The target is a type II toxin-antitoxin system RelE/ParE family toxin from Trichonephila.

Target sequence: MYTIVYAKTARDIFSNLCGRQKDHLELTKEKLVEDPYRHSKPLKGKDHKGVRSARFGRHRILLRVDQEMSQVTIVGGDDRGRVYLH

Starting nanobody (VHH), numbered sequentially along the chain: QVQLQESGGGLVQAGGSLRLSCVASGRPISDDVMVWFRQAPGKERKFVAAIGRSLTSYAESVKGRFTISRDNAKNTVHLQMNSLKPEDTAVYYCHSREPDSTEGYWGKGTQVTVSS

A model of the two together, with the target as the first chain:
């Protein structure tokens, strides 16, 4: 089981989601709690070493996994606020 | 901050049904993400089903057989388990987490045993 945290630079990346999109985000995070490798994919590109992506609707969670700490760190995402890939 | 108590487990023959309940106390869970996990002997704890305020999500192995629901008036979440198989044998845990929280709360678990 994994703990999920936000990187400091990513704390508010999903703050503008509506209730249904927020609901979908939170359900997706519970799958990452179980197994982040099963429920995410390596992000393509040489500059994204160790970054994985999980989809919820038209949005993505960008994350890193720390196996030793059993921790998933959310490092970015694609939302209306666009804090990383836009 | 919240205590979770599961019930409704037991011994059932394959093809049978059980209904699990998770009653919360300490605060309302109406805004929480509520999740059922299960753990078979010697195996990792696995996701079974989750319910947010309205959306639900299921592990592929239980789709069409299990239904998660919530009764906010009773501060309770249910898991209806139909067409049970021996591979559903596990301890079932209830889990709650507020949106945007890094912390969640676990129940003590309830044993489900499905005999062939």
């Amino acid at each position: 089981m994994y703990t999920i945290v936000y990187a400091k630079t990513a704390r508010d990346i999903f703050s503008n989601l509506c209730g249904r999109q927020k609901d979908h985000l939170e359900l997706t995070k519970e799958k990452l709690v179980e197994d982040p490798y099963r429920h995410s994919k390596p992000l393509k590109g040489k500059d994204h070493k160790g970054v994985r992506s999980a989809r919820f609707g038209r949005h993505r969670i960008l994350l890193r996994v720390d196996q030793e700490m059993s921790q998933v760190t959310i490092v970015g995402g694609d939302d209306r606020g666009r804090v990383y890939l836009h | 901050q919240v205590q979770l108590q599961e019930s409704g487990g037991g011994l059932v023959q394959a093809g049978g049904s059980l209904r699990l309940s998770c009653v919360a106390s300490g605060r309302p869970i109406s805004d929480d993400v509520m999740v059922w996990f299960r753990q078979a002997p010697g195996k990792e704890r696995k996701f079974v089903a989750a319910i947010g305020r309205s959306l639900t999500s299921y592990a592929e192995s239980v789709k069409g057989r299990f239904t998660i629901s919530r009764d906010n008036a009773k501060n309770t979440v249910h898991l209806q388990m139909n067409s049970l198989k021996p591979e559903d044998t596990a301890v079932y845990y209830c889990h709650s987490r507020e949106p945007d929280s890094t912390e969640g709360y676990w129940g003590k678990g309830t044993q489900v045993t499905v005999s062939s």

All structures here are computed, and the binding changes estimated from them have not been tested by experiment.

## Round 1: Position 50

Problem: With the starting nanobody as the template, what does the CDR2 mutation A50->M do?

Solution: The mutant scores far below the template. The binder's A50 only grazes target L27, and with methionine there the model cannot place the nanobody reliably. The long side chain may not fit so close to the target helix, though that is an inference.

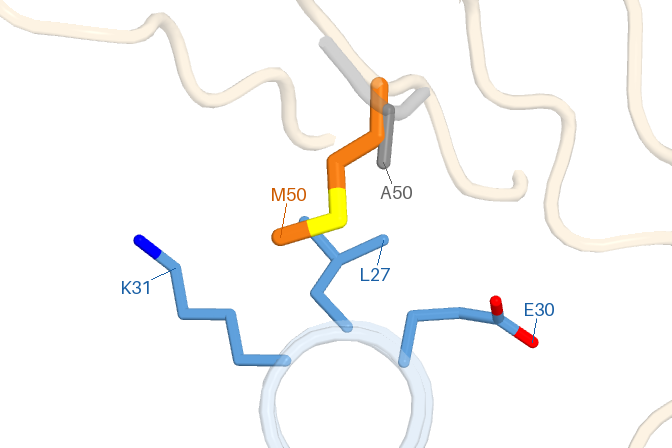
A50->M, with the old side chain in gray, the new one in orange and target L27, E30 and K31 in blue. Only one of the repeated predictions is pictured each time, with dashes for its possible hydrogen bonds; the text follows the consensus of the predictions, so the two can differ.

## Round 2: Position 33

Problem: How does V33->T in CDR1 affect the design?

Solution: Computed binding goes down. Valine rests against target E26 and E30, while threonine keeps only E30. Binder S57 also loses its hydrogen bond to target K31, and binder P99 its contact with target E26. Threonine trades a methyl group for a hydroxyl at similar size, which suggests that this position prefers a nonpolar surface.

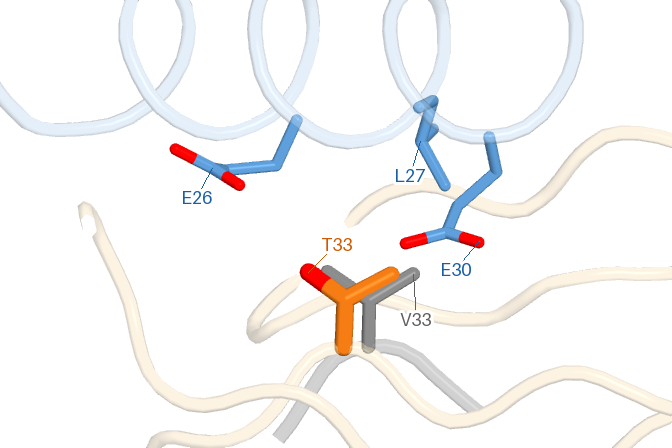
V33->T beside target E26, L27 and E30.

## Round 3: Position 50

Problem: What follows from A50->V, which puts a short, branched side chain in CDR2?

Solution: By the model, this nanobody is much less likely to bind. Alanine's light touch on target L27 gives way to a complex too uncertain to interpret. With both valine and methionine faring badly, the likely explanation is that there is little room for more than a methyl group.

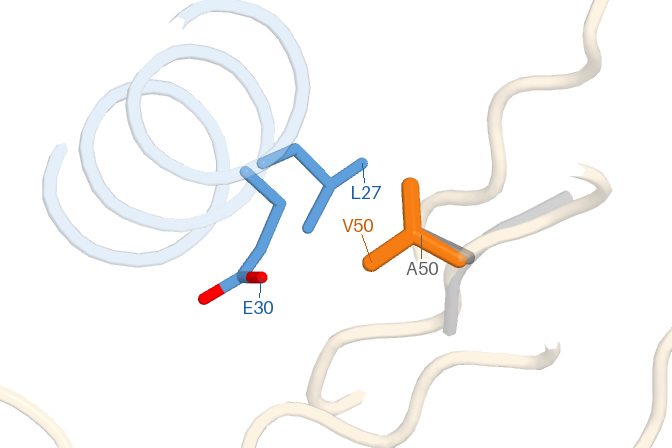
A50->V with target L27 and E30.

## Round 4: Position 55

Problem: What happens when L55->A shortens a CDR2 side chain?

Solution: Computed binding goes up, and the mutant becomes the template. Leucine lies against target R20, D23 and H24. Alanine keeps only the contact and backbone hydrogen bond with D23, and binder R45 loses touch with target M1. These losses do not explain the gain, although a large hydrophobic group may be poorly suited to such a polar patch.

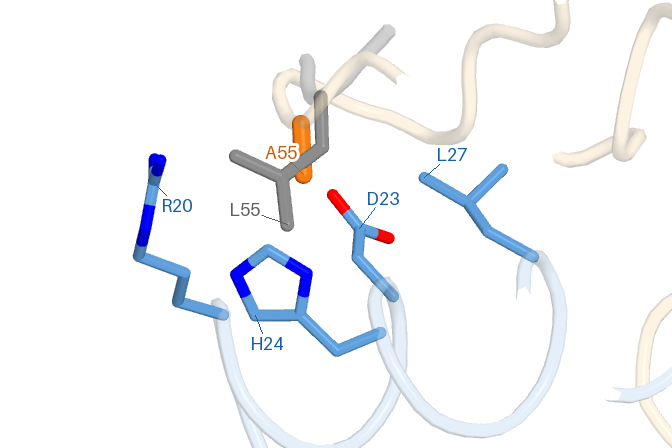
L55->A near target R20, D23, H24 and L27.

## Round 5: Position 97

Problem: How does R97->K, an exchange of positive side chains in CDR3, compare with the template?

Solution: It scores below the template. Arginine forms salt bridges with target E26 and E30 and hydrogen-bonds to the E26 backbone, whereas lysine keeps only the E30 bridge. Binder V33 loses target E30, while binder F37 and A55 pick up target E34 and H24, respectively. Arginine's broad guanidinium group seems to span the glutamates in a way that lysine's amine cannot.

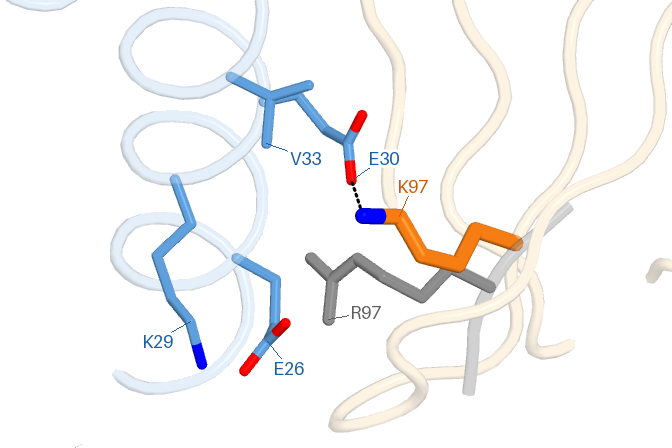
R97->K with target E26, K29, E30 and V33.

## Round 6: Position 53

Problem: What is the effect of R53->H in CDR2?

Solution: The two designs score about level, so the template keeps arginine. Both residues make a backbone hydrogen bond to target D23, and histidine adds one through its side chain. The added bond brings no clear predicted benefit, perhaps because it merely replaces bonding to water.

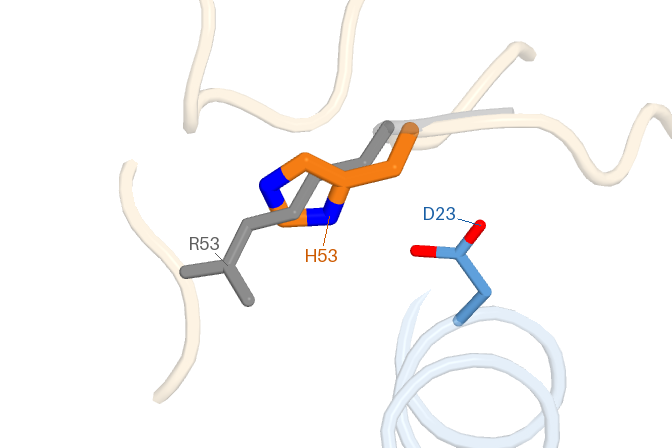
R53->H next to target D23.

## Round 7: Position 95

Problem: How does the design respond to H95->D at the base of CDR3?

Solution: Computed binding drops steeply. Histidine only brushes target E30, yet the aspartate mutant has no dependable placement on the target. A plausible cause is repulsion between the new negative charge and that glutamate.

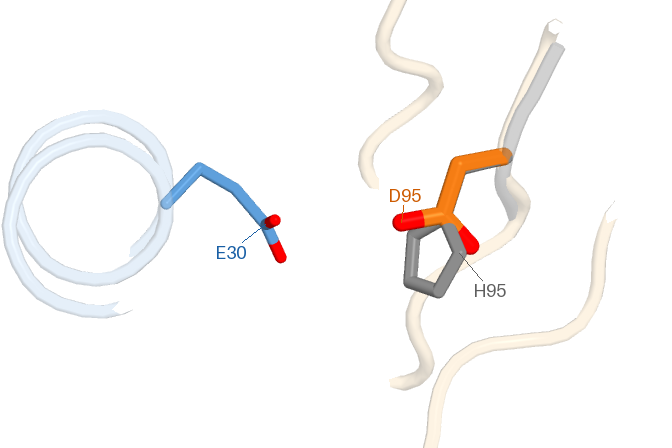
H95->D near target E30, with the mutant laid onto the earlier design's pose.

## Round 8: Position 100

Problem: What does reversing a CDR3 charge with D100->R do?

Solution: The result scores far below the template. Aspartate makes a salt bridge with target K22 and a backbone hydrogen bond to target E26, despite sitting near that residue's negative charge. Arginine finds no lasting partner, and binder R97 loses its bond to the target E26 backbone. A long, positive side chain near the target's lysines may unsettle the loop.

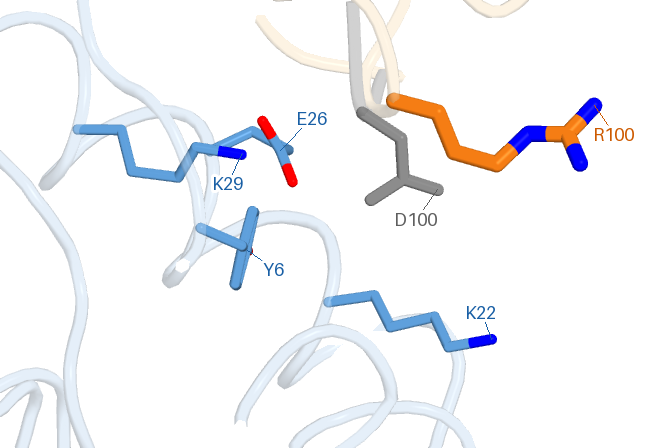
D100->R with target Y6, K22, E26 and K29.

## Round 9: Position 52

Problem: What comes of adding a side chain to CDR2 with G52->L?

Solution: The model rates this mutant more likely to bind, and it becomes the template. Glycine hardly reaches target D23 and L27, while leucine sits against both and against E26, probably filling empty space along the helix.

Nearby contacts shift too. Binder R53 and S54 give up their backbone hydrogen bonds to target D23, and R53 forms a salt bridge with it instead. Binder A55 meets target H24, and binder F47 gains contact with target E30 while losing its backbone bond to E34.

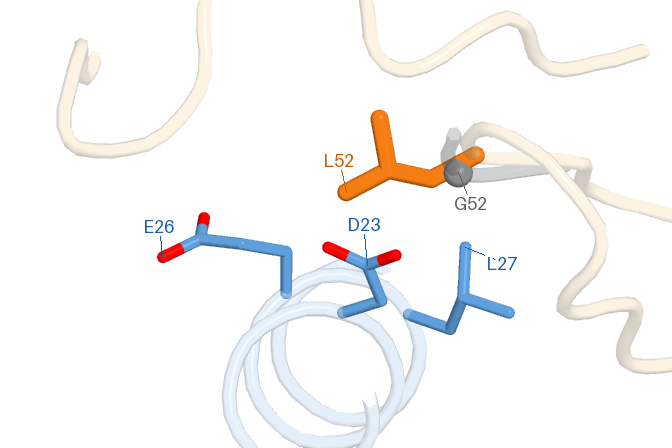
G52->L alongside target D23, E26 and L27.

## Round 10: Position 95

Problem: How does H95->R in CDR3 fare?

Solution: Computed binding falls. In this template histidine has no consistent contact with the target. Arginine reaches target L27, but the nanobody docks differently, which suggests that the longer side chain is hard to accommodate in the original arrangement.

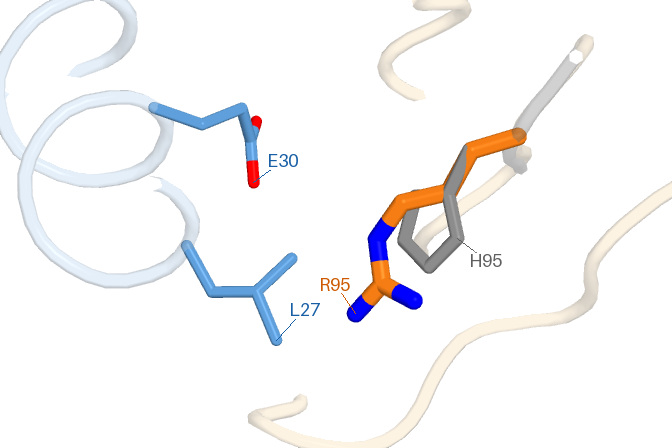
H95->R with target L27 and E30, the old binder laid onto the new pose.

## Round 11: Position 99

Problem: What changes when P99->A removes a proline ring from CDR3?

Solution: Computed binding holds about steady, and proline stays in the template. Alanine leans on target E26 as proline does, and binder F47 regains its backbone hydrogen bond to target E34. The ring's rigidity appears unnecessary for the E26 contact.

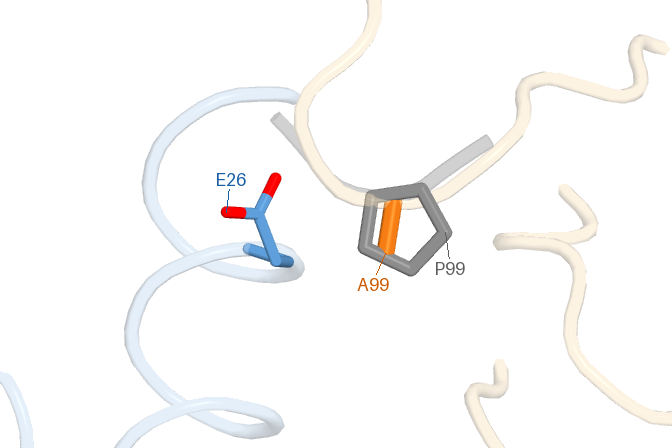
P99->A beside target E26.

## Round 12: Position 100

Problem: What is the result of D100->G, which removes a CDR3 side chain?

Solution: The mutant scores about even with the template and is not carried forward. Aspartate here has a salt bridge with target K29 and a backbone hydrogen bond to target E26, while glycine merely skims E26. Relief from repulsion by E26 may offset the loss, as may a regained backbone bond from binder F47 to target E34 and contact between binder A55 and target D23. Since aspartate is dispensable here, the penalty in round 8 probably comes from arginine itself.

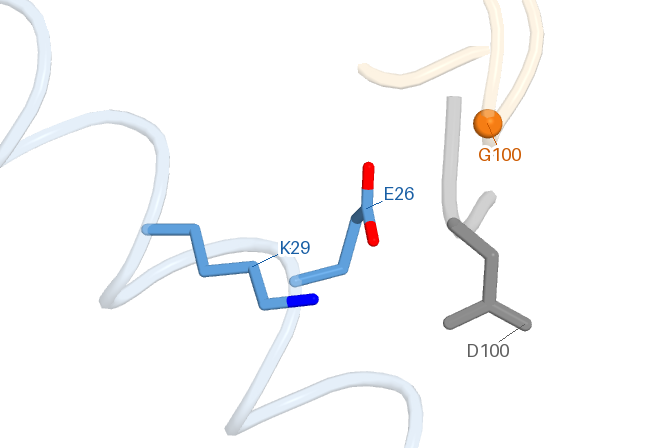
D100->G with target E26 and K29.

## Round 13: Position 57

Problem: How does S57->I, a polar-to-hydrophobic mutation in CDR2, affect the prediction?

Solution: Binding becomes less likely, by the model. Serine touches target L27 and hydrogen-bonds to target K31. Isoleucine touches both but has no hydroxyl to accept the bond. Binder P99 also loses target E26, though binder F37 gains target E34. The lysine seems better served by a small polar partner than by extra hydrocarbon.

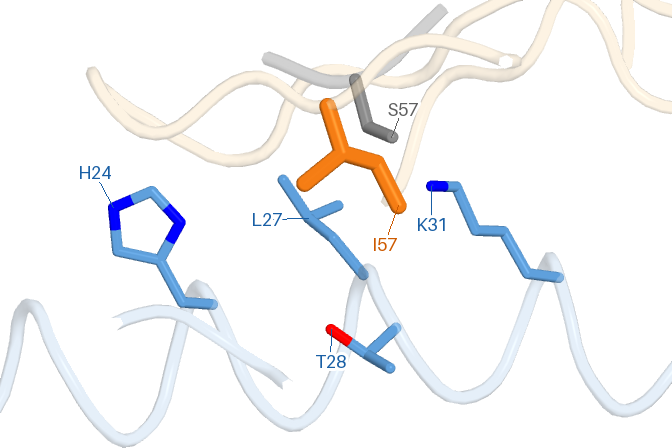
S57->I among target H24, L27, T28 and K31.

## Round 14: Position 102

Problem: What does T102->N in CDR3 do?

Solution: It scores above the template and replaces it. Threonine scarcely meets target I4. Asparagine lies against target T3 and I4 and hydrogen-bonds to the I4 backbone, while binder F47 recovers its backbone bond to target E34. The amide's longer reach probably lets it engage the exposed backbone of this strand.

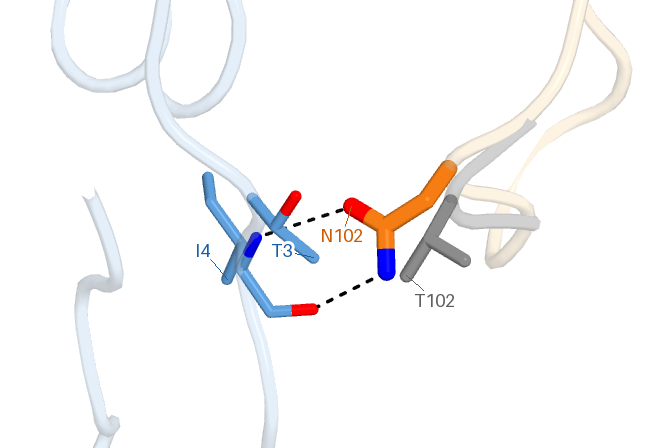
T102->N next to target T3 and I4.

## Round 15: Position 52

Problem: What happens when L52->G restores the original CDR2 residue in this template?

Solution: Computed binding goes down sharply. Leucine's contacts with target D23, E26 and L27 shrink to a faint touch on D23 and L27. The salt bridges from binder R53 to target D23 and from binder D100 to target K29 disappear, as does binder A55's contact with target H24.

Binder R53 and S54 regain their backbone bonds to target D23, and binder V33 again meets target E26, but these do not compensate. The reversal supports the view that leucine fills useful space and helps position its neighbors.

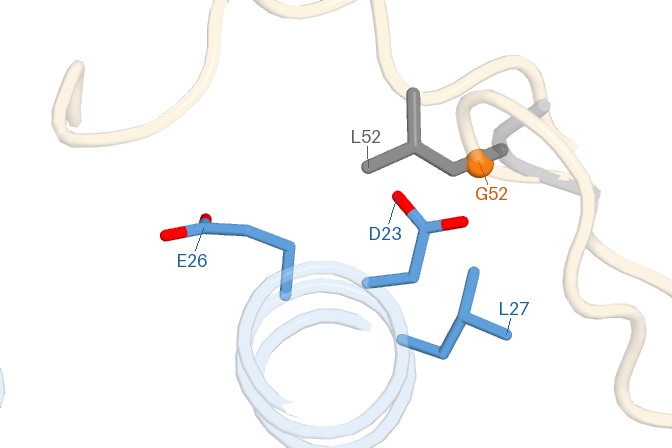
L52->G with target D23, E26 and L27.

## Round 16: Position 95

Problem: How does H95->R behave now that CDR3 also carries N102?

Solution: This design scores far below the template. As in round 10, a histidine with no stable target contact gives way to an arginine that meets target L27, and the docking changes. Together with the aspartate result, this suggests that the position tolerates a full charge of either sign poorly.

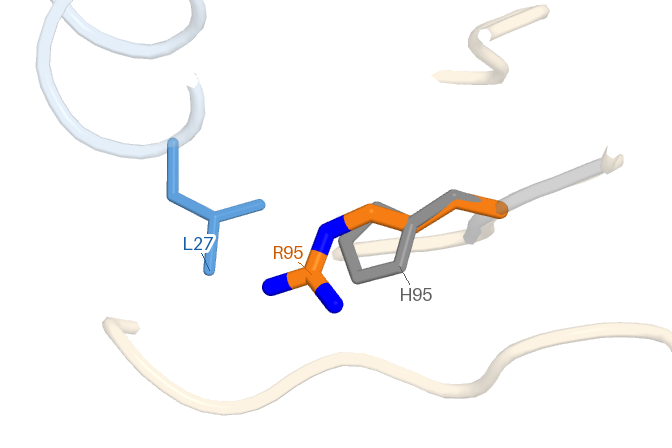
H95->R near target L27, with the old binder laid onto the new pose.

## Round 17: Position 97

Problem: What is the effect of R97->L, which makes a charged CDR3 position hydrophobic?

Solution: The nanobody is far less likely to bind, by the model, which finds no convincing way to dock it. Leucine's side chain can supply neither the salt bridges to target E26 and E30 nor the hydrogen bond to the E26 backbone. Given the milder loss with lysine, both arginine's charge and its shape appear to matter.

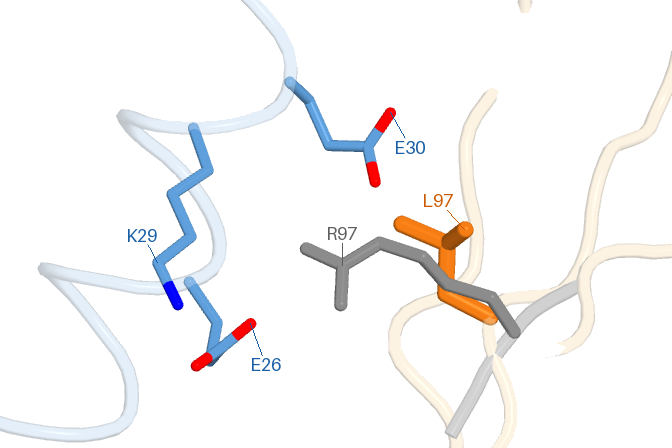
R97->L with target E26, K29 and E30, the mutant laid onto the earlier design's pose.

## Round 18: Position 100

Problem: What follows when D100->N neutralizes a CDR3 charge?

Solution: Computed binding is essentially unchanged, and the template keeps aspartate. Asparagine preserves the backbone hydrogen bond to target E26 and replaces the salt bridge to target K29 with a hydrogen bond. Binder S54 also gains a hydrogen bond to target R20. Weaker attraction to K29 may be balanced by the end of repulsion from E26.

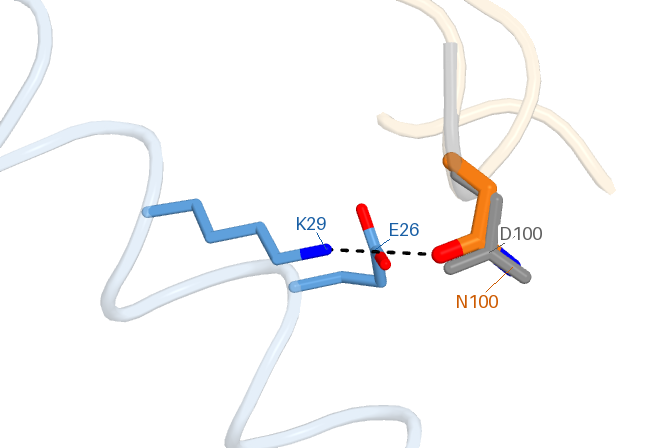
D100->N beside target E26 and K29.

## The resulting design

The best design carries G52->L/L55->A/T102->N. It scores far above the starting nanobody, and its interface is predicted with moderate confidence.

Final sequence: QVQLQESGGGLVQAGGSLRLSCVASGRPISDDVMVWFRQAPGKERKFVAAILRSATSYAESVKGRFTISRDNAKNTVHLQMNSLKPEDTAVYYCHSREPDSNEGYWGKGTQVTVSS

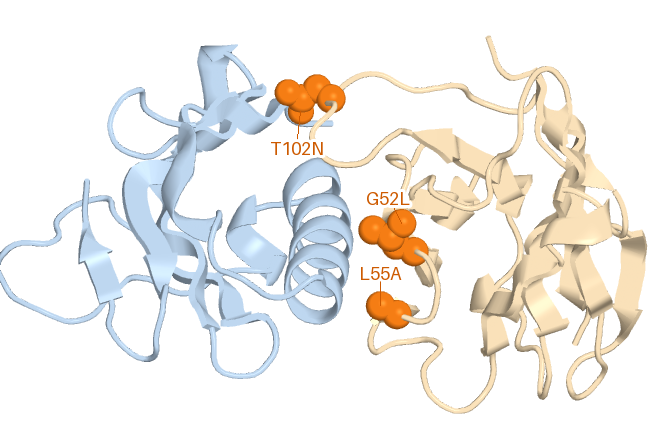
The whole final complex, with the target in pale blue, the binder in pale orange and the side chains of G52->L/L55->A/T102->N as orange spheres.

## What the target wants from a binder

The predictions favor a binder that covers the target's helical face from D23 to E34 and reaches the strand at T3 and I4. On the binder, they favor arginine at 97 to pair with target E26 and E30, and leucine at 52 to fill the space beside target D23, E26 and L27. They also prefer nonpolar valine at 33, small alanine at 55, a serine hydroxyl at 57 for target K31, and an asparagine amide at 102 for the target I4 backbone. Binder framework residues F37, F47 and W106 add aromatic contacts, though no round tests them.

The model disfavors enlarging binder A50, replacing H95 with aspartate or arginine, giving up R97 or L52, and placing threonine at 33, isoleucine at 57 or arginine at 100. Binder positions 50 and 95 call for care even though they make little contact with the target. There is more predicted freedom at 99, which accepts alanine, and at 100, which accepts glycine or asparagine. Histidine is also tolerated at 53, although it is tested only before L52 is in place.